Student: The target is cold shock-like protein CspA: MASGIVKWFNDAKGFGFIKPDDGEEELFAHFSAIQMSGFKTLKEGQRVVFEIVQGPKGKQATNIQDANQ

The starting antibody Fv, with heavy (HC) and light (LC) chains each numbered sequentially, is: VH: EVQLVESGGGLVQPGGSLRLSCAASGFIFSLSEMNWVRQAPGKGLEWVGEIRPKEKGGTTHYAESVKGRFTISRDDSKNSLYLQMNSLKTEDTAVYYCARLTPEIVLILLGLSTENPWGQGTTVTVSS VL: DIVMTQTPLSLSVTPGQPASISCKSSQSSNEEYFKLFLNWVLQKPGQSPQRLIYEASNRDSGVPDRFSGSGSGTDFTLKISRVEAEDVGVYYCMQTETPTTFGQGTKLEIK

Here is the predicted structure of the unmutated complex.
Amino acid sequence: MASGIVKWFNDAKGFGFIKPDDGEEELFAHFSAIQMSGFKTLKEGQRVVFEIVQGPKGKQATNIQDANQ
Amino acid sequence: EVQLVESGGGLVQPGGSLRLSCAASGFIFSLSEMNWVRQAPGKGLEWVGEIRPKEKGGTTHYAESVKGRFTISRDDSKNSLYLQMNSLKTEDTAVYYCARLTPEIVLILLGLSTENPWGQGTTVTVSS
Amino acid sequence: DIVMTQTPLSLSVTPGQPASISCKSSQSSNEEYFKLFLNWVLQKPGQSPQRLIYEASNRDSGVPDRFSGSGSGTDFTLKISRVEAEDVGVYYCMQTETPTTFGQGTKLEIK
């Protein structure tokens, strides 16, 4: 389980990027990978925890949760 | 193969109503933000509105020219997008297209079909 | 709303000569990521629109390499290195952040 900060998230299109605490590369984040009830969205500057997987065009965050539950 | 097929166009008098349908296939419709775009005869392309996935609230957004008269809805079980048009005006005469306008990077990173074709559209004529 | 302004609105080009179309946005929602939403679309006579370029510079599948897109921030350009007869039609720039907006279109004709 990794942690990081949401760098940018476009709510209308449901995607954005996370800057991991212990990595160089930004991680792609899609709303379908967010683990919350209700609206699945992220906010710029939000602290999150997640798993990192390799996607077709780079690393992605999965199982994304708010770190401050 | 991604396909979008519009239907329901026709001739209607000013003040009338019409409901357009868009049948979608070849992609995960329920995760997709969907749009209506129109083109009046001899004019450019004009965005009409959007509807978000139900998991993002299913909210809609409209161009000022159609607010209060047009309603976008979706039925994810039928992979269908709808446009209900009320209080029609002659300036609503156009070819209407449905569209998936998802950025290509999102499709690629999710491993989804990267086609974003435009359908053939359906023609709405509002005339006395 | 982001206003997209195309110039020129009309081009008449001798076959084999280059063409260039400018698209300027009234603002950029994010200097780094706005280009992800910038597309070029061609509508040939009597046809539905078709996407040529996505993310400002990437050619869609099947689009000849004589088409190229470039730009960042608020300034974007579509170039055709050598115009062919099949390239006639109306070219639109389009940004897909909500609300989606189009340029006015540039009509390309063969001289």
């Amino acid at each position: 389980m990794a942690s990081g900060i949401v760098k940018w998230f476009n709510d209308a299109k449901g995607f954005g990027f996370i800057k991991p605490d212990d990595g160089e590369e930004e991680l792609f984040a899609h709303f379908s990978a967010i683990q919350m009830s209700g609206f699945k969205t992220l906010k710029e500057g939000q602290r999150v925890v997640f798993e990192i997987v390799q996607g077709p065009k780079g690393k992605q965050a999965t199982n994304i949760q708010d770190a401050n539950q | 193969e991604v396909q979008l097929v519009e239907s329901g166009g026709g001739l209607v008098q000013p003040g009338g109503s019409l409901r357009l349908s868009c049948a979608a296939s070849g992609f995960i419709f329920s995760l997709s933000e969907m749009n209506w775009v129109r083109q009046a005869p001899g004019k450019g392309l004009e965005w009409v509105g959007e509807i978000r996935p139900k998991e993002k609230g299913g909210t809609t957004h409209y161009a000022e020219s159609v607010k209060g008269r047009f309603t976008i809805s979706r039925d994810d079980s039928k992979n269908s997008l709808y446009l209900q048009m009320n209080s029609l005006k002659t300036e609503d005469t156009a070819v209407y297209y449905c569209a998936r306008l998802t950025p290509e990077i999102v499709l690629i990173l999710l491993g989804l079909s990267t086609e974003n074709p435009w359908g053939q559209g359906t023609t709405v004529t509002v005339s006395s | 709303d982001i206003v997209m302004t195309q110039t020129p609105l009309s081009l008449s080009v001798t076959p084999g000569q280059p063409a260039s179309i400018s698209c300027k946005s009234s603002q950029s929602s994010n200097e780094e990521y706005f280009k992800l939403f910038l597309n070029w679309v061609l509508q040939k006579p009597g046809q539905s629109p078709q996407r040529l370029i996505y993310e400002a510079s990437n050619r869609d599948s099947g689009v000849p390499d004589r088409f190229s897109g470039s730009g960042s921030g608020t300034d974007f350009t579509l170039k055709i290195s050598r115009v062919e007869a099949e390239d006639v039609g109306v070219y639109y720039c389009m940004q897909t952040e909500t609300p989606t907006t189009f340029g006015q279109g540039t009509k390309l004709e063969i001289k």

Tutor: None of these binders has been made or assayed, so all structures and binding effects are predictions.

Student: The first mutation is HC Leu109→Tyr, in CDR-H3. The leucine rests against target Phe28, Lys57 and Gln60, and its backbone hydrogen-bonds to Gln60. What happens?

Tutor: The mutant is predicted to bind better and becomes the parent sequence. Tyrosine keeps target Phe28 and Lys57 and adds Gly58, though the Gln60 contacts are absent from this model. Its broad ring may suit a surface made of an aromatic ring and a lysine's long carbon chain.

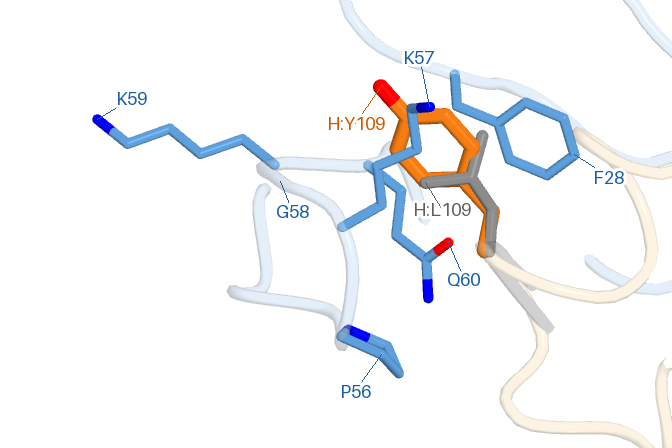
HC Leu109→Tyr, with the old side chain gray, the new one orange, and target residues including Phe28, Lys57, Gly58 and Gln60 blue. Throughout, dashed lines are the polar contacts of just the one model drawn; the discussion ignores those that don't recur across predictions.

Student: In the same loop, HC Val106 touches target Phe15 and Phe28. What about HC Val106→Ile?

Tutor: Predicted binding is about the same, so the parent sequence keeps valine. Isoleucine meets the same rings, and HC Ile105 gains contact with target Phe17. Either branched hydrophobic side chain seems to suit this aromatic patch.

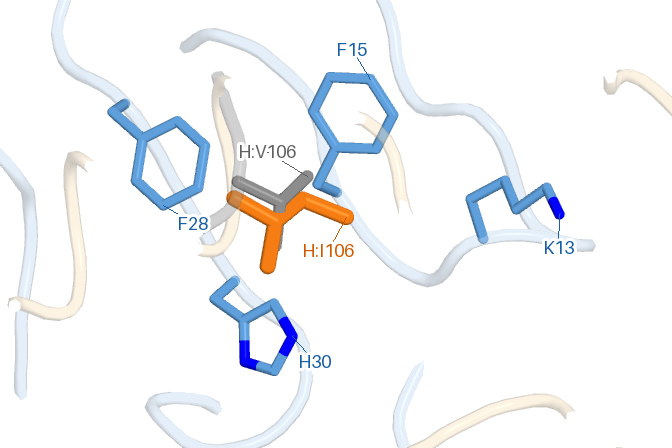
HC Val106→Ile beside target Phe15 and Phe28.

Student: And HC Gly111→Phe, where the CDR-H3 glycine only grazes target Pro56?

Tutor: It makes no clear difference to predicted binding and is not kept. The ring lies against Pro56, and HC Ile105 reaches target Phe17. However, HC Leu110 leaves target Phe28, and HC Glu55 loses its backbone hydrogen bond with target Lys40, so gains and losses may cancel.

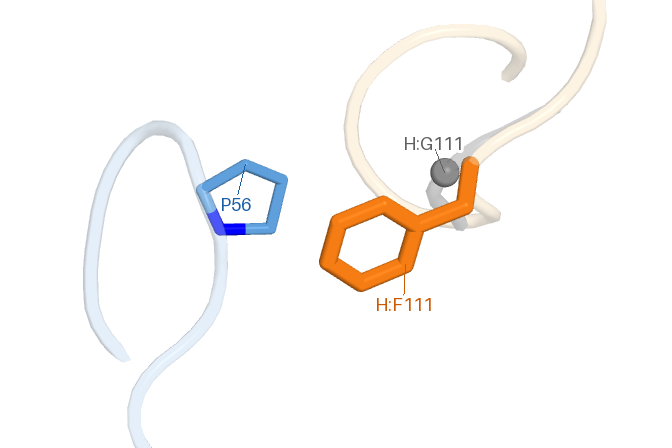
HC Gly111→Phe beside target Pro56.

Student: HC Gly58, in CDR-H2, has no lasting contact with the target. What does HC Gly58→Tyr do?

Tutor: Modelled binding stays level, and glycine remains. Tyrosine finds no stable partner either, probably because the position is too far from the target. The hydrogen bonds from HC Glu55 to target Lys40 and from HC Lys56 to target Asp11 disappear without evident cost.

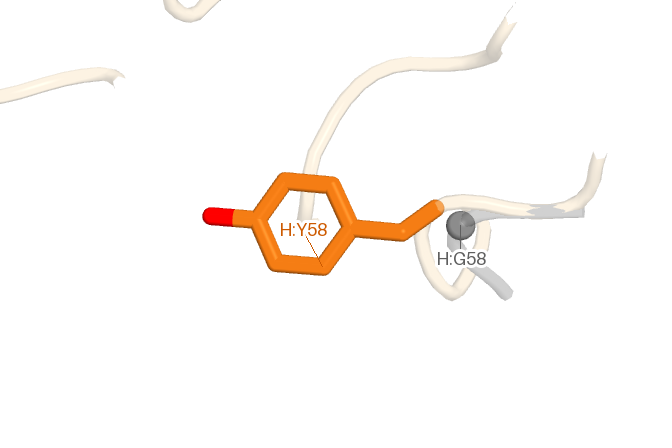
HC Gly58→Tyr, with no target residue near enough to draw.

Student: Also in CDR-H2, HC Arg52 forms a salt bridge with target Asp11 and touches Ala12. How does HC Arg52→Gln fare?

Tutor: It is predicted to bind about as well as the parent sequence, which stays unchanged. Glutamine hydrogen-bonds to the backbone of target Ala12, while the salt bridge and some neighboring loop contacts go. That salt bridge appears replaceable.

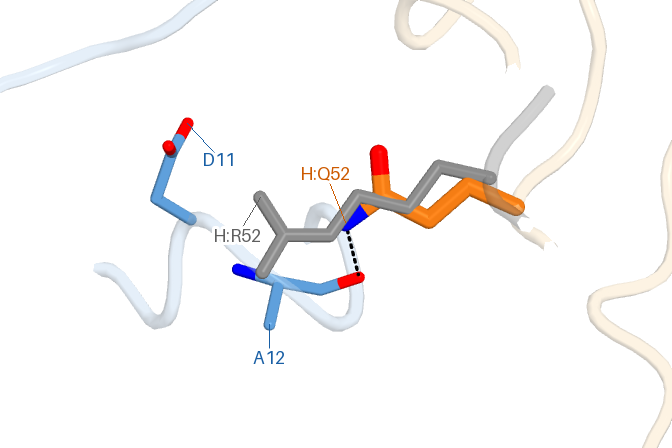
HC Arg52→Gln with target Asp11 and Ala12.

Student: LC Phe37, in CDR-L1, lies against target Trp8, Asn10, Lys13 and Phe15. What comes of LC Phe37→Leu?

Tutor: Better binding is predicted, and this mutant becomes the parent sequence. Leucine only brushes target Asn10 and Lys13, so its own contacts do not explain the gain. Around it, HC Ile105 meets target Phe17, LC Glu32 meets target Trp8, and LC Tyr33 trades target Lys7 for Asn10. LC Glu32 also no longer sits near the like charge of target Glu26. The smaller side chain may let its neighbors settle more favorably.

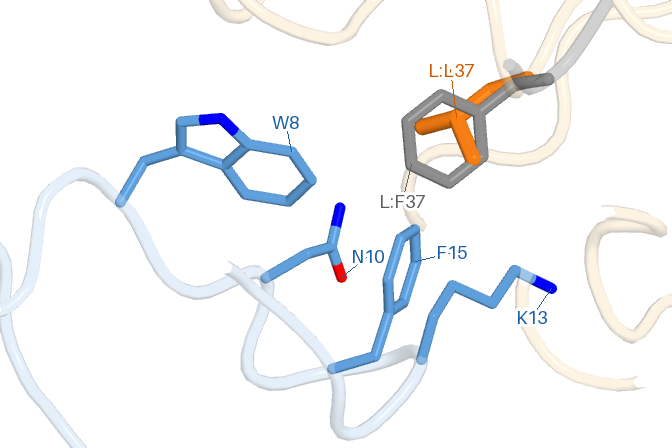
LC Phe37→Leu among target Trp8, Asn10, Lys13 and Phe15.

Student: What about LC Thr96→Asn in CDR-L3? In this parent sequence, the threonine hardly reaches target Lys13.

Tutor: Predicted binding is essentially unchanged, so threonine stays. Asparagine hydrogen-bonds to Lys13 through both backbone and side chain. Such bonds may bring little net benefit when they replace bonds to water.

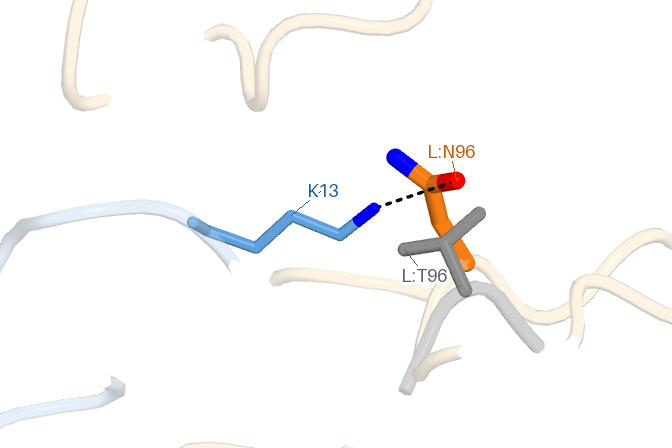
LC Thr96→Asn next to target Lys13.

Student: Back in CDR-H2, HC Glu55 leans on target Phe31 and Lys40, and its backbone hydrogen-bonds to that of Lys40. What does HC Glu55→Asp change?

Tutor: The mutant is expected to bind much as before and is set aside. Aspartate keeps Phe31 but loses both interactions with Lys40. Retaining a negative charge near that lysine may be enough.

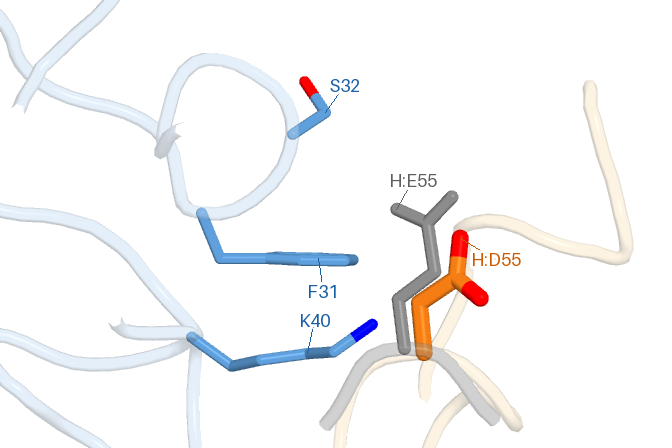
HC Glu55→Asp with target Phe31, Ser32 and Lys40.

Student: The next mutant combines HC Gly111→Arg and LC Tyr33→Arg. The glycine skims target Pro56, and the CDR-L1 tyrosine contacts target Trp8 and Asn10. What is the result?

Tutor: Together they leave predicted binding about the same, and neither is carried forward. HC Arg111 rests on Pro56, while LC Arg33 keeps only Trp8. Elsewhere, HC Ile105 gains target Lys57, but HC Leu110 loses target Phe28 and LC Glu32 loses target Trp8, among other shifts. The effects of the two mutations cannot be separated.

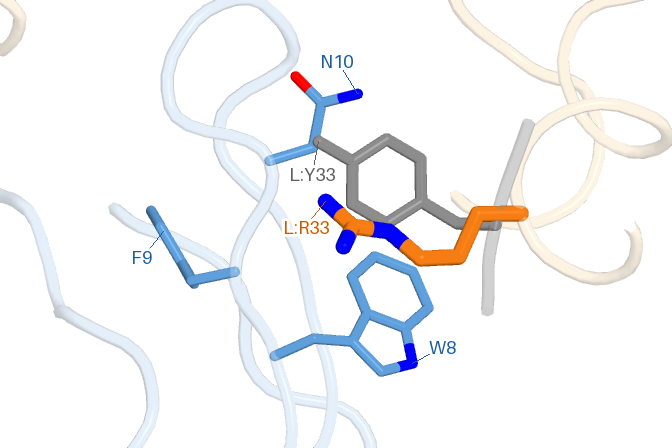
LC Tyr33→Arg near target Trp8, Phe9 and Asn10.

Student: HC Lys56, in CDR-H2, forms a salt bridge with target Asp11, hydrogen-bonds to the backbones of Asp11 and Lys40, and touches Asp11, Gly14 and Phe31. What about HC Lys56→Asp?

Tutor: Computed binding hardly moves, and lysine is retained. Aspartate keeps Phe31 and the Lys40 hydrogen bond but loses Asp11 and Gly14, and HC Leu31 leaves target Phe31. HC Arg52 gains hydrogen bonds to the backbones of target Asp11 and Ala12, which may compensate for the charge reversal.

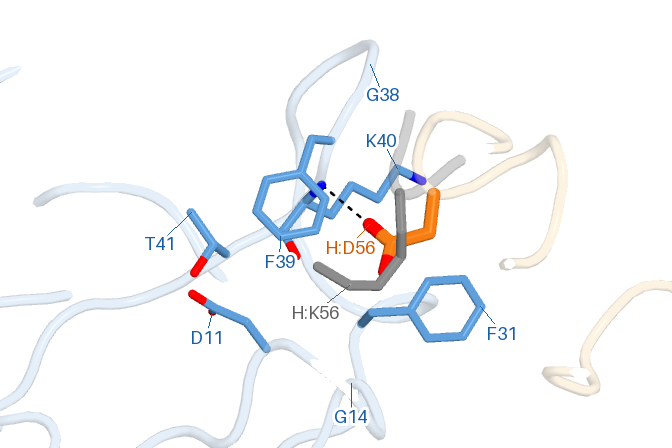
HC Lys56→Asp with target residues including Asp11, Gly14, Phe31 and Lys40.

Student: HC Leu31, in CDR-H1, sits against target Phe31. How does HC Leu31→Thr compare?

Tutor: It is predicted to bind similarly and is not adopted. The smaller, more polar threonine scarcely reaches the ring, suggesting that this particular contact contributes little.

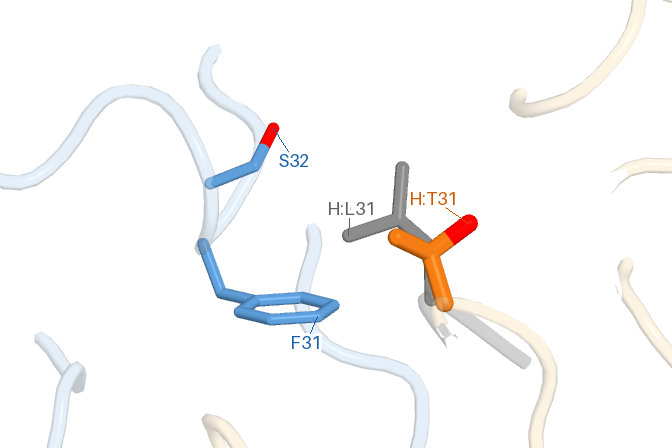
HC Leu31→Thr beside target Phe31 and Ser32.

Student: And HC Glu55→Val, replacing the glutamate that contacts target Phe31 and Lys40?

Tutor: This mutant is predicted to bind worse, so glutamate stays. Valine holds Phe31 but loses Lys40, including the backbone hydrogen bond. Aspartate loses those too without a penalty, so the likelier cause is the missing negative charge, or a branched side chain that suits the loop less well.

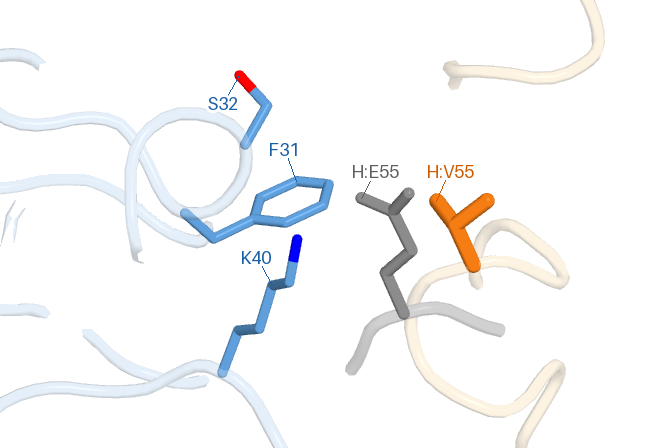
HC Glu55→Val with target Phe31, Ser32 and Lys40.

Student: What does HC Glu55→Tyr do in that same spot by target Phe31 and Lys40?

Tutor: Predicted binding is far worse, and the mutation is dropped. Tyrosine lies against target His30 and Phe31 and gives up Lys40. HC Leu31 and Pro53 both leave target Phe31, and HC Lys56 no longer packs against target Asp11, although CDR-H3 gains some contacts. Besides removing the charge, the bulky ring probably shifts how the antibody sits.

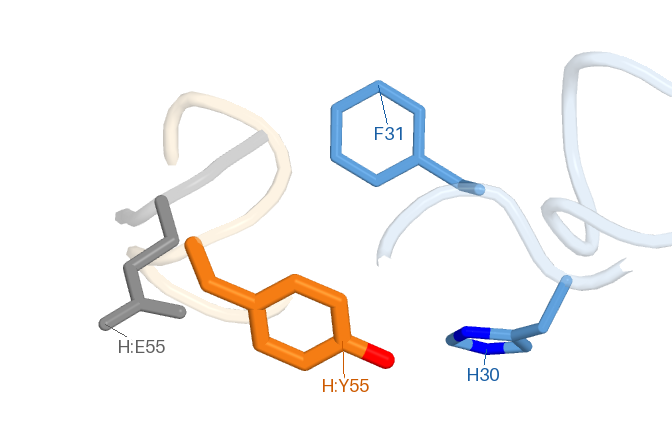
HC Glu55→Tyr near target His30 and Phe31, with the old binder laid onto the new pose.

Student: LC Glu32, in CDR-L1, makes a salt bridge with target Lys7 and touches Trp8. What follows from LC Glu32→Lys?

Tutor: The prediction is worse binding, so the parent sequence stands. Lysine pairs with target Glu26 and loses both former partners. Nearby CDR-L1 contacts rearrange, and HC Tyr109 loses target Phe17 and the backbone hydrogen bond to Gln60 that it makes in the current parent sequence. The new salt bridge apparently does not repay these losses.

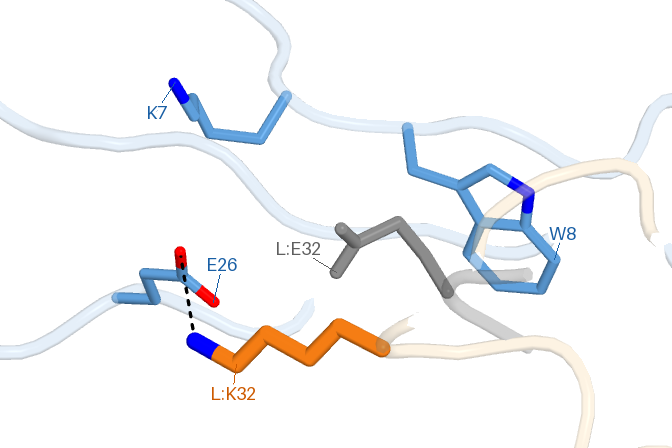
LC Glu32→Lys with target Lys7, Trp8 and Glu26.

Student: What about HC Val106→Ile together with HC Ile108→Glu? In CDR-H3, the valine contacts target Phe15 and Phe28, and the isoleucine lies along target Lys57.

Tutor: The pair is predicted to bind better, and both mutations enter the parent sequence. HC Ile106 keeps the two rings, while HC Glu108 still lies along Lys57 and adds a salt bridge to it. Glutamate can thus meet both the lysine's carbon chain and its charged tip. Since HC Val106→Ile alone is neutral in an earlier parent sequence, the salt bridge is the likelier cause, but the glutamate is not tried on its own.

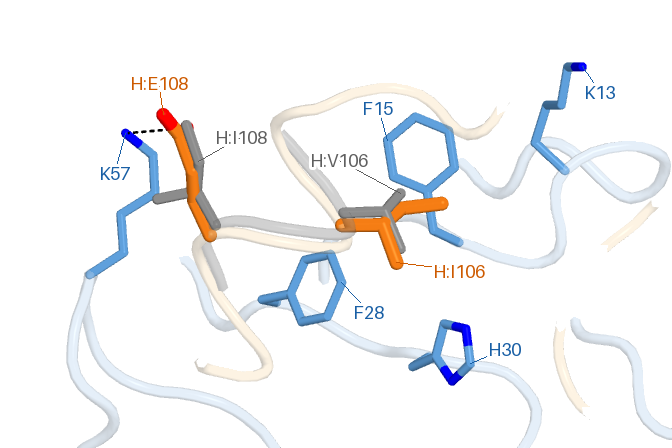
HC Val106→Ile and HC Ile108→Glu with target residues including Phe15, Phe28 and Lys57.

Student: With that isoleucine against target Phe15 and Phe28, how does HC Ile106→Thr fare?

Tutor: It is predicted to bind worse, and isoleucine is kept. Threonine retains Phe28 but loses Phe15. Valine is similar in size and reaches both, so the polar hydroxyl is probably a poor match for these rings.

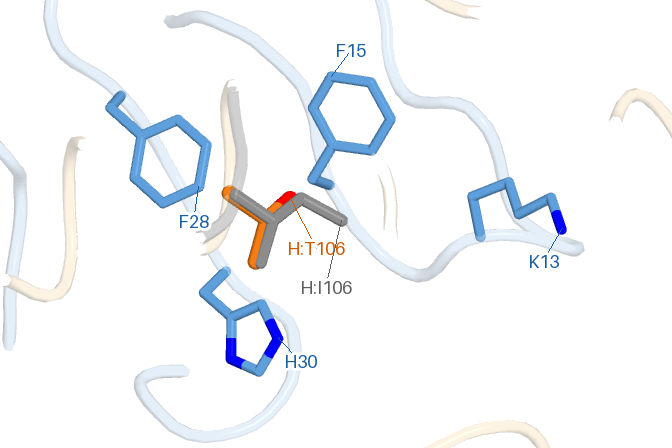
HC Ile106→Thr beside target Phe15 and Phe28.

Student: Which design is best overall?

Tutor: The one carrying HC Val106→Ile, HC Ile108→Glu, HC Leu109→Tyr and LC Phe37→Leu. It is predicted to bind far better than the starting antibody, and its interface is modelled with confidence.

Its sequence is: VH: EVQLVESGGGLVQPGGSLRLSCAASGFIFSLSEMNWVRQAPGKGLEWVGEIRPKEKGGTTHYAESVKGRFTISRDDSKNSLYLQMNSLKTEDTAVYYCARLTPEIILEYLGLSTENPWGQGTTVTVSS VL: DIVMTQTPLSLSVTPGQPASISCKSSQSSNEEYFKLLLNWVLQKPGQSPQRLIYEASNRDSGVPDRFSGSGSGTDFTLKISRVEAEDVGVYYCMQTETPTTFGQGTKLEIK

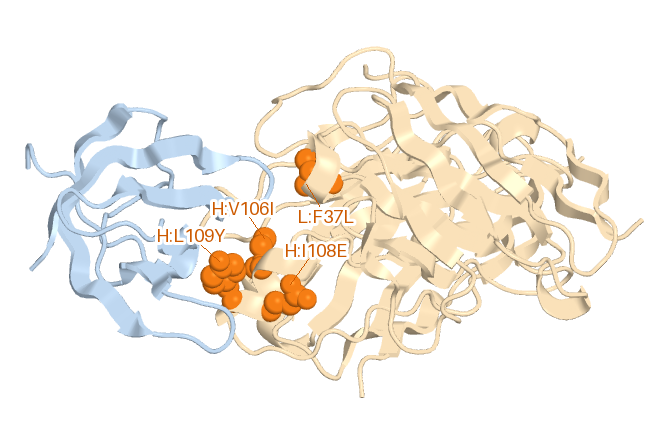
The whole final complex, with the target pale blue, the binder pale orange, and side chains that differ from the start as orange spheres.

Student: What does this target want from a binder?

Tutor: The predictions favor a hydrophobic CDR-H3 over the target's aromatic strands, with HC Pro103, Ile105, Ile106, Tyr109 and Leu110 together covering target Phe15, Phe17, Phe28 and His30. Tyrosine is preferred to leucine at HC position 109, and isoleucine or valine suits HC position 106. At LC position 37, leucine is favored over phenylalanine despite touching less.

Around that patch, they favor acidic side chains near the target's lysines: LC Glu32 by target Lys7, glutamate or aspartate at HC position 55 by target Lys40, and probably HC Glu108 by target Lys57. Extra bulk at HC positions 58 and 111, or extra hydrogen bonds at LC position 96, brings no predicted gain. The predictions argue against a polar threonine at HC position 106, a positive lysine at LC position 32, and valine or especially tyrosine at HC position 55.